# Mutating a helical minibinder against a MoaD/ThiS family protein

The target was a MoaD/ThiS family protein from Pseudomonadota, and the starting design was a 90-residue helical minibinder. Every structure and every reported change in binding was a computational estimate, not a measurement.

Target sequence: MAAPPPRPSSAWVSAEHRALQVGIKVTGRLVDYFDGTEVILPTGASVAEALAAIGITADQVGLVAVNGESVARAQYGERLLGDGDSMTVLAPLTGG

Starting binder sequence: SSSLSVAERLENAAANLLETLDEIEEVSPDMRDDAERLRRLIERGASAKAILRAIKEARSKASEEIAENLGVFIEMFDKIARDLAAEEAD

The predicted pose of the binder on its target:
């Protein structure tokens, strides 16, 4: 058989039937709830769905940034994630 | 995911920083002067670099948890400042 082709771009990993891979960074005490580095989500997943998938509720969150851009709390349910996005989650300082 | 202009990103980052400054002052009243300096810089439309420098100064005296929060803002404002510089060089 011929040698395998050169490694293609990763475009095929974002096919509609595939999940998204989103990089996750959490800070401080949130490590107690999630200590991984990524989460796999269905295509079309929002920031709110990513938070739920890593076991973090909105009241535990002070700030979310996606690809270095802050996401307003009111937009967590509407801000959609893309494959390869990076999401950082900070706890509130005023712990409640 | 990156449809926002750099100016819009600066506005959003500044708004989130203001909320965090309110929290910092609540949990650490000794940082009131640092919080007020940052609020004033934001209010008068200071550059991303000026805000970044002031965040770094505040972080240097902050507790571990506050410093961790400010570190995320340092990353955000650093990227904004670099992206603004790249736009000007174009």

The binder met the target with helices 1 and 4. Binder Asn16, Phe73 and Met76 lay against target Leu63, while Asn69 and Val72 covered target Leu90, both on strands. Binder Glu23, Ile24, Val27, Glu65, Ile66 and Asn69 gathered around Leu93 in the target's tail.

All mutations were in the binder. Each design was built on and compared with the parent sequence, the best one up to that point.

## 1. Leu4→Phe/Glu26→Asp/Glu65→Leu

Loop residue Leu4 grazed target Glu69, and Glu26 rested on target Thr94. Glu65 packed on target Leu93 and formed a salt bridge with target Arg29. The predicted effect on binding was unfavorable, and the parent stayed.

Leu65 still reached Leu93 but could not pair with arginine, while Phe4 and the shorter Asp26 made no lasting contact. The lost charge pair may have contributed.

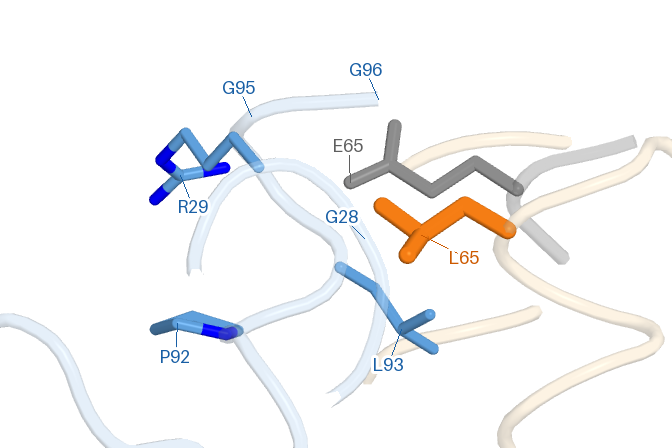
Glu65→Leu near target Arg29 and Leu93, with the old side chain gray, the new one orange and target residues blue. Here and below, any dashes link polar atoms that lie close in one sampled model; some don't hold up in repeat predictions, and the text doesn't count them.

## 2. Glu68→Asn/Phe73→Ile

On helix 4, Glu68 touched target Thr27 and hydrogen-bonded to the backbone of target Gly28, while Phe73 lay on target Leu63. Introducing these mutations gave much looser predicted binding.

The complex could not be modelled reliably, leaving the new contacts unknown. Both side chains became shorter, so either might have fallen short of its partner.

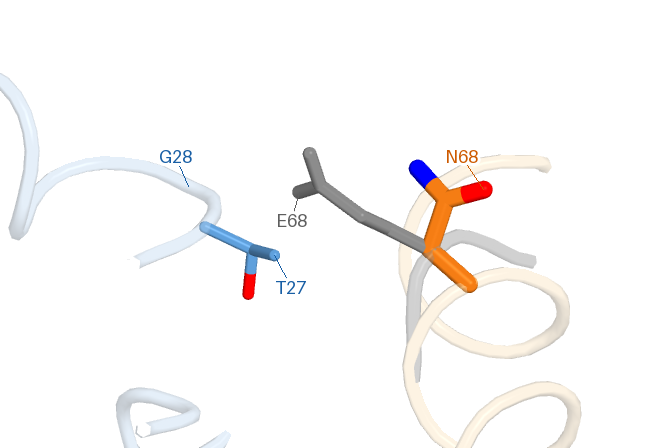
Glu68→Asn beside target Thr27 and Gly28.

## 3. Leu10→Phe/Asn12→Leu/Ile74→Ala

Asn12 on helix 1 only brushed target Ser70, and Leu10 and Ile74 had no stable target contact. The bottom line was greatly improved predicted binding, and this design became the parent sequence.

Leu12 spread over target Ser70, Val71 and Ala72, whereas Phe10 and Ala74 stayed off the target. Nonpolar cover for this loop was a plausible explanation, though the leucine was never tested alone.

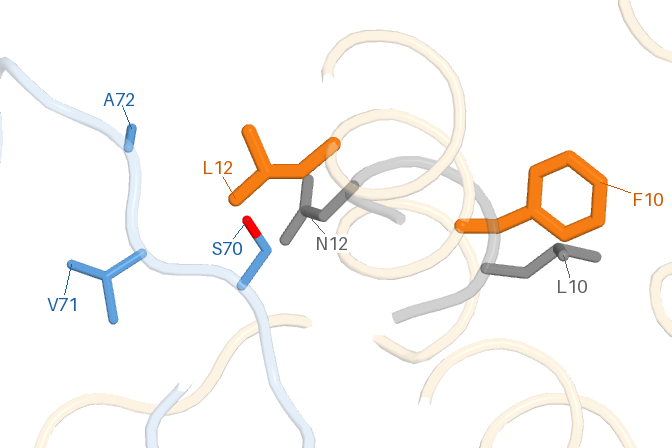
Asn12→Leu and Leu10→Phe, with target Ser70, Val71 and Ala72.

## 4. Glu23→Ala/Asn69→Asp

Glu23 hydrogen-bonded to the backbone of target Leu93 and packed on Leu93 and Thr94. Asn69 sat against target Leu90 and Leu93. The variant seemed, by computation, to bind far less strongly than the parent.

No trustworthy pose emerged. Alanine cannot make a side-chain hydrogen bond, and aspartate would bring a charge next to the leucines, so either could have been costly.

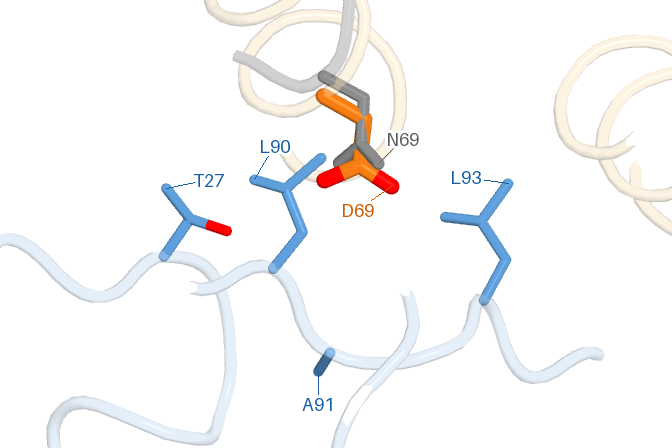
Asn69→Asp with target Thr27, Leu90, Ala91 and Leu93.

## 5. Leu12→His/Glu23→Lys/Ile66→Met

Leu12 covered target residues Ser70 to Ala72, Glu23 held the target's tail by its backbone, and Ile66 touched target Leu93. For the modelled complex, this was a strongly affinity-reducing change.

His12 hardly reached Ser70. Lys23 and Met66 both packed on Leu93, but the backbone hydrogen bond disappeared, as expected when a donor replaces an acceptor. Binder Met76 also left target Leu63. New tail contacts from binder Val27 and Glu65 apparently did not compensate.

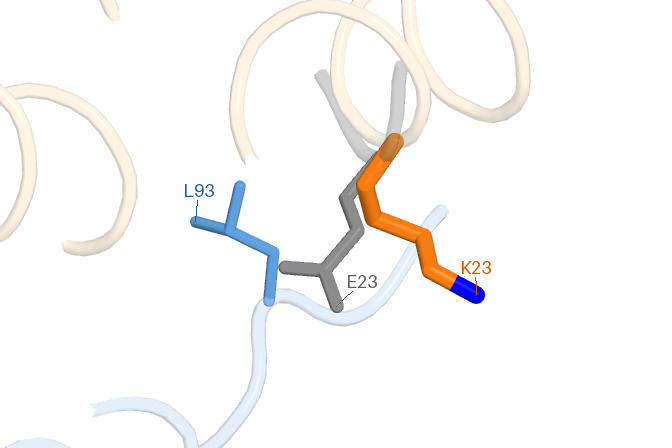
Glu23→Lys beside target Leu93, with the old binder laid onto the new pose.

## 6. Ile66→Tyr/Phe73→Tyr

Ile66 and Phe73 packed on target Leu93 and Leu63, respectively. The computed effect on binding was strongly unfavorable.

Each tyrosine kept its leucine partner, but binder Leu12 lost target Val71, and binder Glu26 and Val27 lost target Thr94. The added bulk and hydroxyl groups may have disturbed the fit against these nonpolar residues.

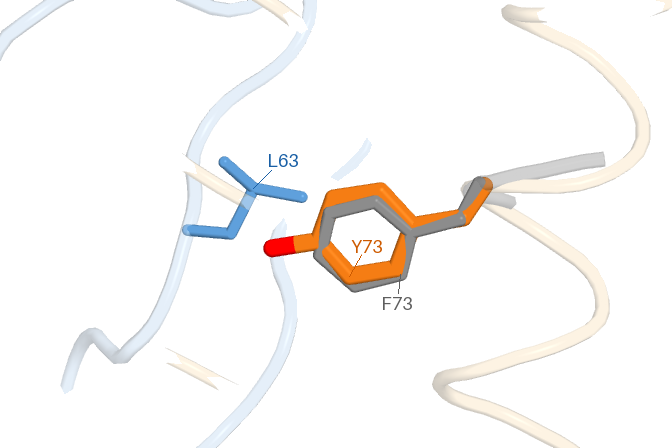
Phe73→Tyr against target Leu63.

## 7. Glu23→Gln/Glu26→Ser/Asp34→Glu

Glu23 bonded to the target Leu93 backbone and, like Glu26, leaned on target Thr94. Asp34, on helix 2, had no regular target partner. With these mutations came much looser modelled binding.

Gln23 preserved the hydrogen bond, but neither it nor Ser26 packed on Thr94, and Glu34 made no contact. Binder Val27 picked up target Gly95. A poorer hold on Thr94 was one possible cause.

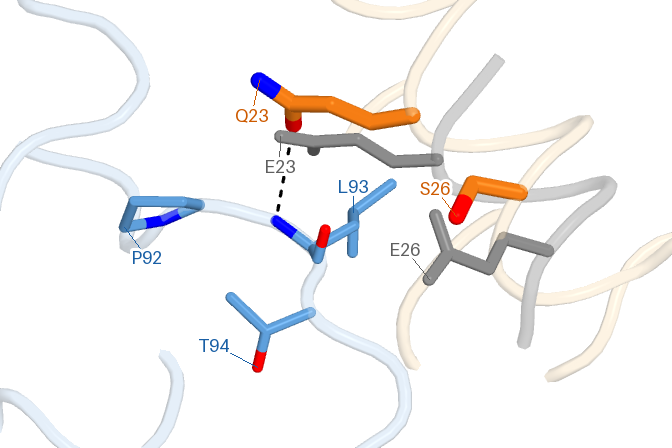
Glu23→Gln and Glu26→Ser, with target Pro92, Leu93 and Thr94.

## 8. Ala15→Gly/Thr20→Lys

Both positions were on helix 1, where Ala15 made no persistent target contact and Thr20 just skimmed target Leu93. The net result was improved predicted binding, and this design became the parent sequence.

Lys20 packed on Leu93, as did binder Val27, while binder Ile66 lost that contact. Lysine's long hydrocarbon stem probably reached the leucine better than threonine had. Gly15 stayed clear of the target, but a contribution from it could not be excluded.

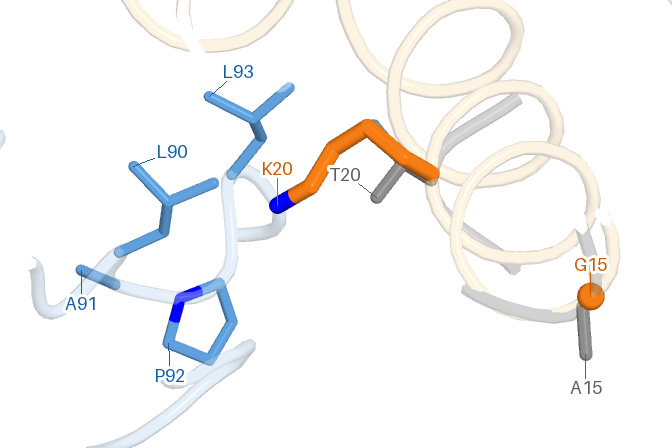
Thr20→Lys and Ala15→Gly, with target Leu90 to Leu93.

## 9. Val27→Ile/Asn69→Tyr

Val27 touched target Leu93 and Thr94, and Asn69 now rested only on target Leu90. This variant appeared in the prediction to bind much more weakly than the parent.

Ile27 kept only Leu93. Tyr69 reached target Gly62, Leu63, Leu90 and Leu93 and hydrogen-bonded to the target Ala91 backbone. However, binder Lys20 swapped Leu93 for a bond to the Gly62 backbone, and binder Leu12 and Asn16 lost their packing on target Ser70 and Leu63. The ring may have crowded helix 1.

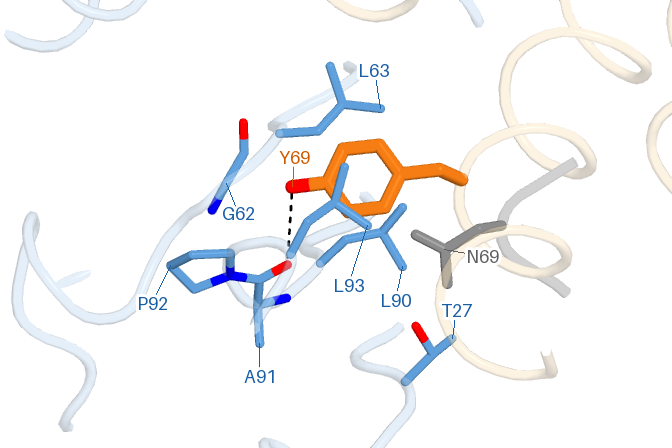
Asn69→Tyr among target Gly62, Leu63, Leu90, Ala91 and Leu93.

## 10. Asn16→Gln/Arg44→Gly/Asn69→Tyr

Asn16 packed on target Leu63 and hydrogen-bonded to target Ser70. Asn69 touched target Leu90, and Arg44 on helix 2 had no settled target contact. In the computed complex, the combination sharply reduced affinity.

The longer Gln16 kept the Ser70 bond and added one to the target Val71 backbone, but left Leu63. Gly44 touched nothing on the target. Tyr69 again made broad contact while binder Lys20 and Val27 came off target Leu93, suggesting that it displaced useful packing.

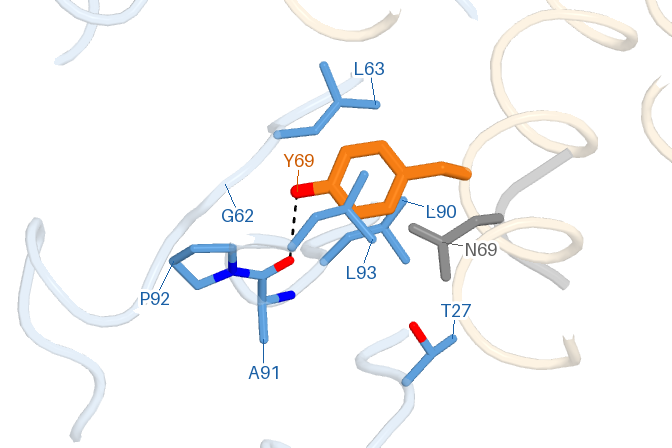
Asn69→Tyr with target Leu63 and Leu90 to Leu93.

## 11. Asn16→Gln/Asn69→Tyr

Asn16 again started against target Leu63 and Ser70, and Asn69 against target Leu90, but Arg44 was left intact. The predicted effect on binding was highly unfavorable, so the previous loss had not required Gly44.

Gln16 bonded to Ser70 without packing on Leu63, and Tyr69 sat as before. Binder Lys20 and Val27 left target Leu93, and binder Glu23 lost its backbone bond there. A restored salt bridge from binder Glu65 to target Arg29 apparently could not offset this.

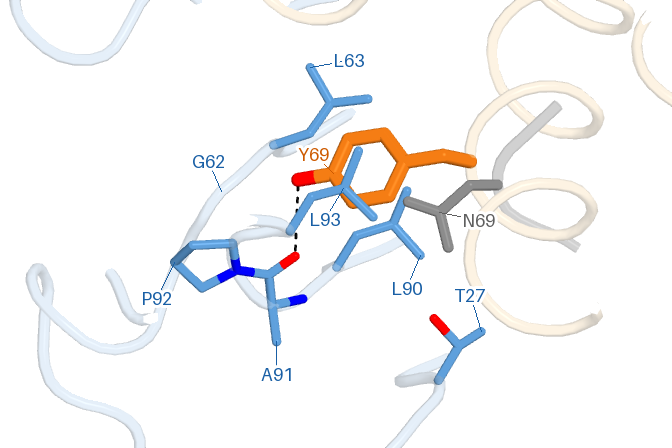
Asn69→Tyr near target Gly62, Leu90, Ala91 and Leu93.

## 12. Arg59→His/Asn69→Tyr/Gly71→Ala

Asn69 lay on target Leu90, while Arg59 on helix 3 and Gly71 on helix 4 had no consistent target partners. Making these mutations greatly loosened predicted binding.

His59 and Ala71 stayed off the target, and Tyr69 again bonded to the target Ala91 backbone. The pose shifted, with binder Leu12, Asn16 and Lys20 all losing packing, which again suggested crowding.

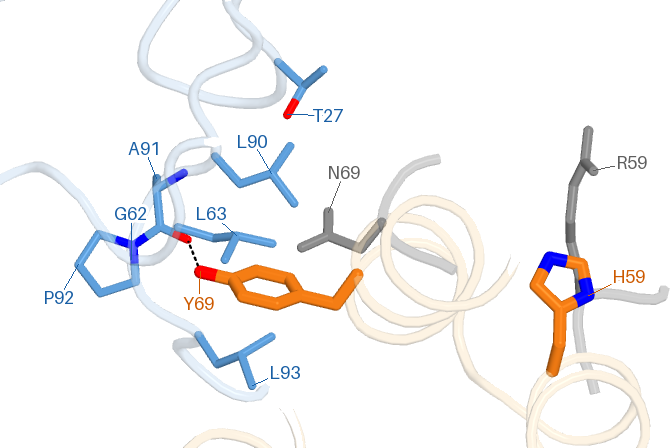
Asn69→Tyr and Arg59→His, with target Gly62, Leu63 and Leu90 to Leu93.

## 13. Glu23→Gln/Met31→Glu

Glu23 packed on target Leu93 and bonded to its backbone. Loop residue Met31 had no lasting target contact. The upshot was much poorer predicted binding.

Gln23 kept both interactions and added target Pro92, while Glu31 stayed off the target, so the contacts did not explain the drop. The charge at 23 or the methionine's role within the binder may have mattered.

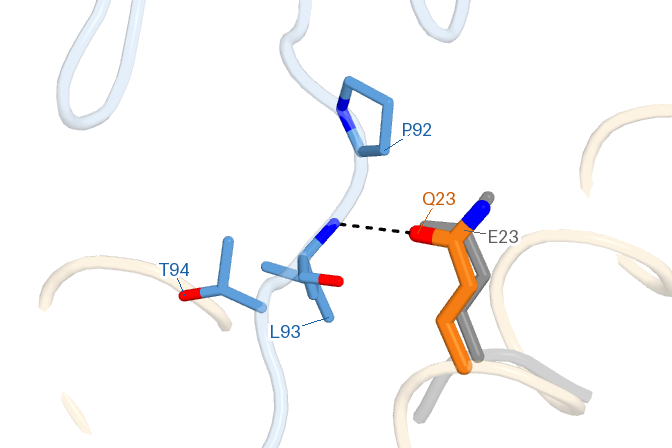
Glu23→Gln beside target Pro92, Leu93 and Thr94.

## 14. Arg9→Gln/Glu65→Pro/Glu68→Val

Arg9 formed a salt bridge with target Glu69. Glu65 touched target Gly28 and Leu93, and Glu68 touched target Thr27. The modelled variant seemed to bind less strongly than the parent.

Gln9 still packed on Glu69 but without the charge pair, Pro65 kept only Leu93, and Val68 kept Thr27. Binder Lys79 gained target Gly68, while binder Asp83 came close to Glu69. That acidic residue had traded a positive partner for a negative neighbor, a likely penalty.

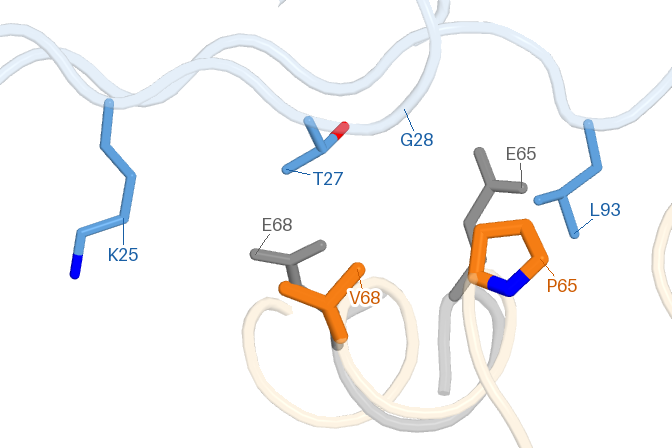
Glu68→Val and Glu65→Pro, with target Lys25, Thr27, Gly28 and Leu93.

## 15. Asp34→Tyr/Leu38→Ile/Asn69→Tyr

Asp34 and Leu38 on helix 2 made no stable target contacts, and Asn69 packed on target Leu90. For the predicted complex, these mutations greatly reduced affinity.

Tyr34 and Ile38 remained off the target. Tyr69 made its usual contacts, this time with no losses elsewhere, so displaced packing could not be the whole explanation. The tyrosine was common to several losing designs but was never tested alone.

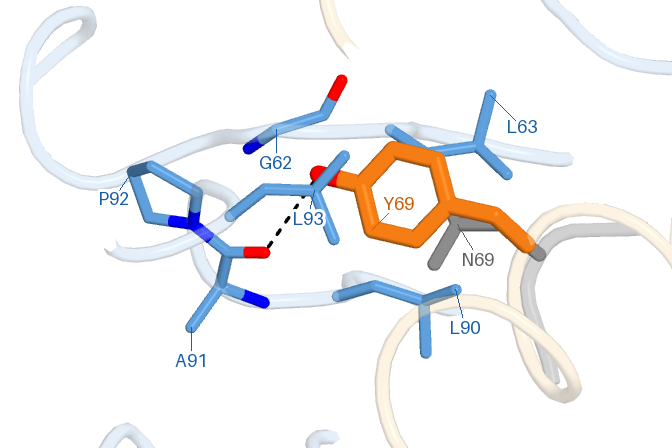
Asn69→Tyr with target Gly62, Leu63 and Leu90 to Leu93, the old binder laid onto the new pose.

## 16. Arg9→Asn/Leu12→Gln/Lys79→Thr

Arg9 paired with target Glu69, Leu12 packed on target Ser70, and Lys79 grazed target Asn67 to Glu69. The computed effect on binding was very unfavorable.

Asn9 touched Glu69 without a salt bridge, and Thr79 lost contact. Gln12 hydrogen-bonded to Ser70, including its backbone, and the backbone of binder Leu4 bonded to Glu69. These bonds probably repaid little of the lost charge and nonpolar cover, since water offers similar ones.

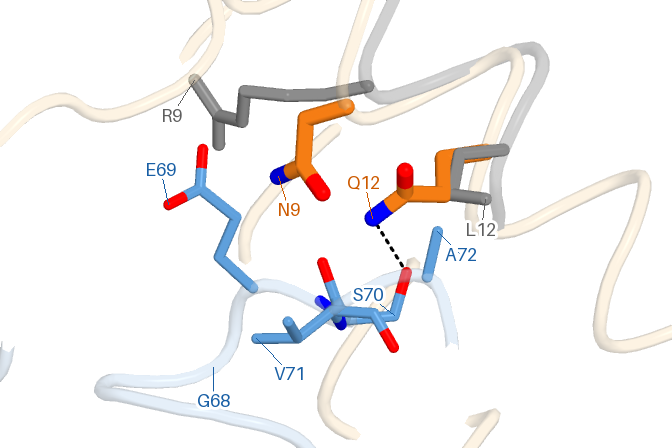
Leu12→Gln and Arg9→Asn, with target Gly68 to Ala72.

## 17. Glu23→Gln/Glu43→His/Gly71→Ala

Glu23 held target Leu93 through packing and a backbone bond, while Glu43 and Gly71 had no regular target contact. Introducing these mutations gave looser predicted binding.

Gln23 kept both interactions, and His43 and Ala71 gained none. Binder Asp83 approached the like-charged target Glu69, but otherwise the contacts offered no explanation.

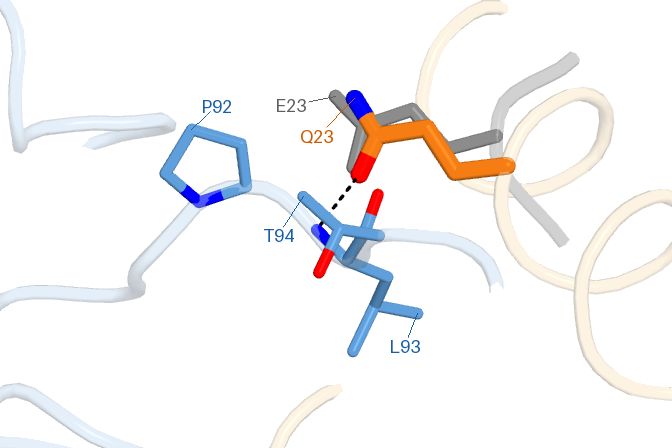
Glu23→Gln with target Pro92, Leu93 and Thr94.

## What the predictions favor against this target

Design 8 was the best overall, carrying Leu10→Phe/Asn12→Leu/Ala15→Gly/Thr20→Lys/Ile74→Ala. It had a confidently modelled interface and was predicted to bind far better than the starting design.

Final binder sequence: SSSLSVAERFELAAGNLLEKLDEIEEVSPDMRDDAERLRRLIERGASAKAILRAIKEARSKASEEIAENLGVFAEMFDKIARDLAAEEAD

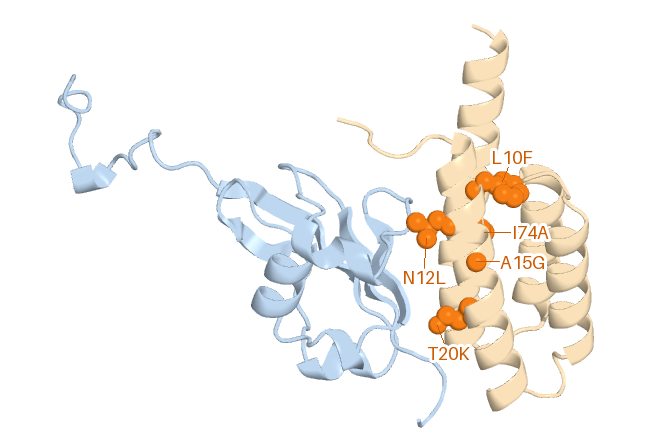
The final complex, with the target pale blue, the binder pale orange and side chains that differ from the start as orange spheres.

Because mutations came in groups, each preference is an inference. At the target's tail, the predictions favored surrounding Leu93 with hydrocarbon from binder Lys20, Ile24, Val27 and the stem of Glu65, with Glu23 bonding to its backbone. Every design that replaced Glu23 fared worse, even when glutamine kept the bond.

On the strands, they favored compact, neutral Asn69 and Val72 over target Leu90, and Asn16, Phe73 and Met76 over target Leu63. At the target's Glu69 and Ser70 loop, they favored a positive charge at binder position 9, nonpolar leucine at 12 and a short hydrogen-bonding amide at 16.

The predictions argued against polar residues at binder position 12, losing the charge at 9, isoleucine or tyrosine at 73, and aspartate or tyrosine at 69. Tyr69 touched much more of the target than asparagine did, yet every design carrying it was predicted to bind far more weakly.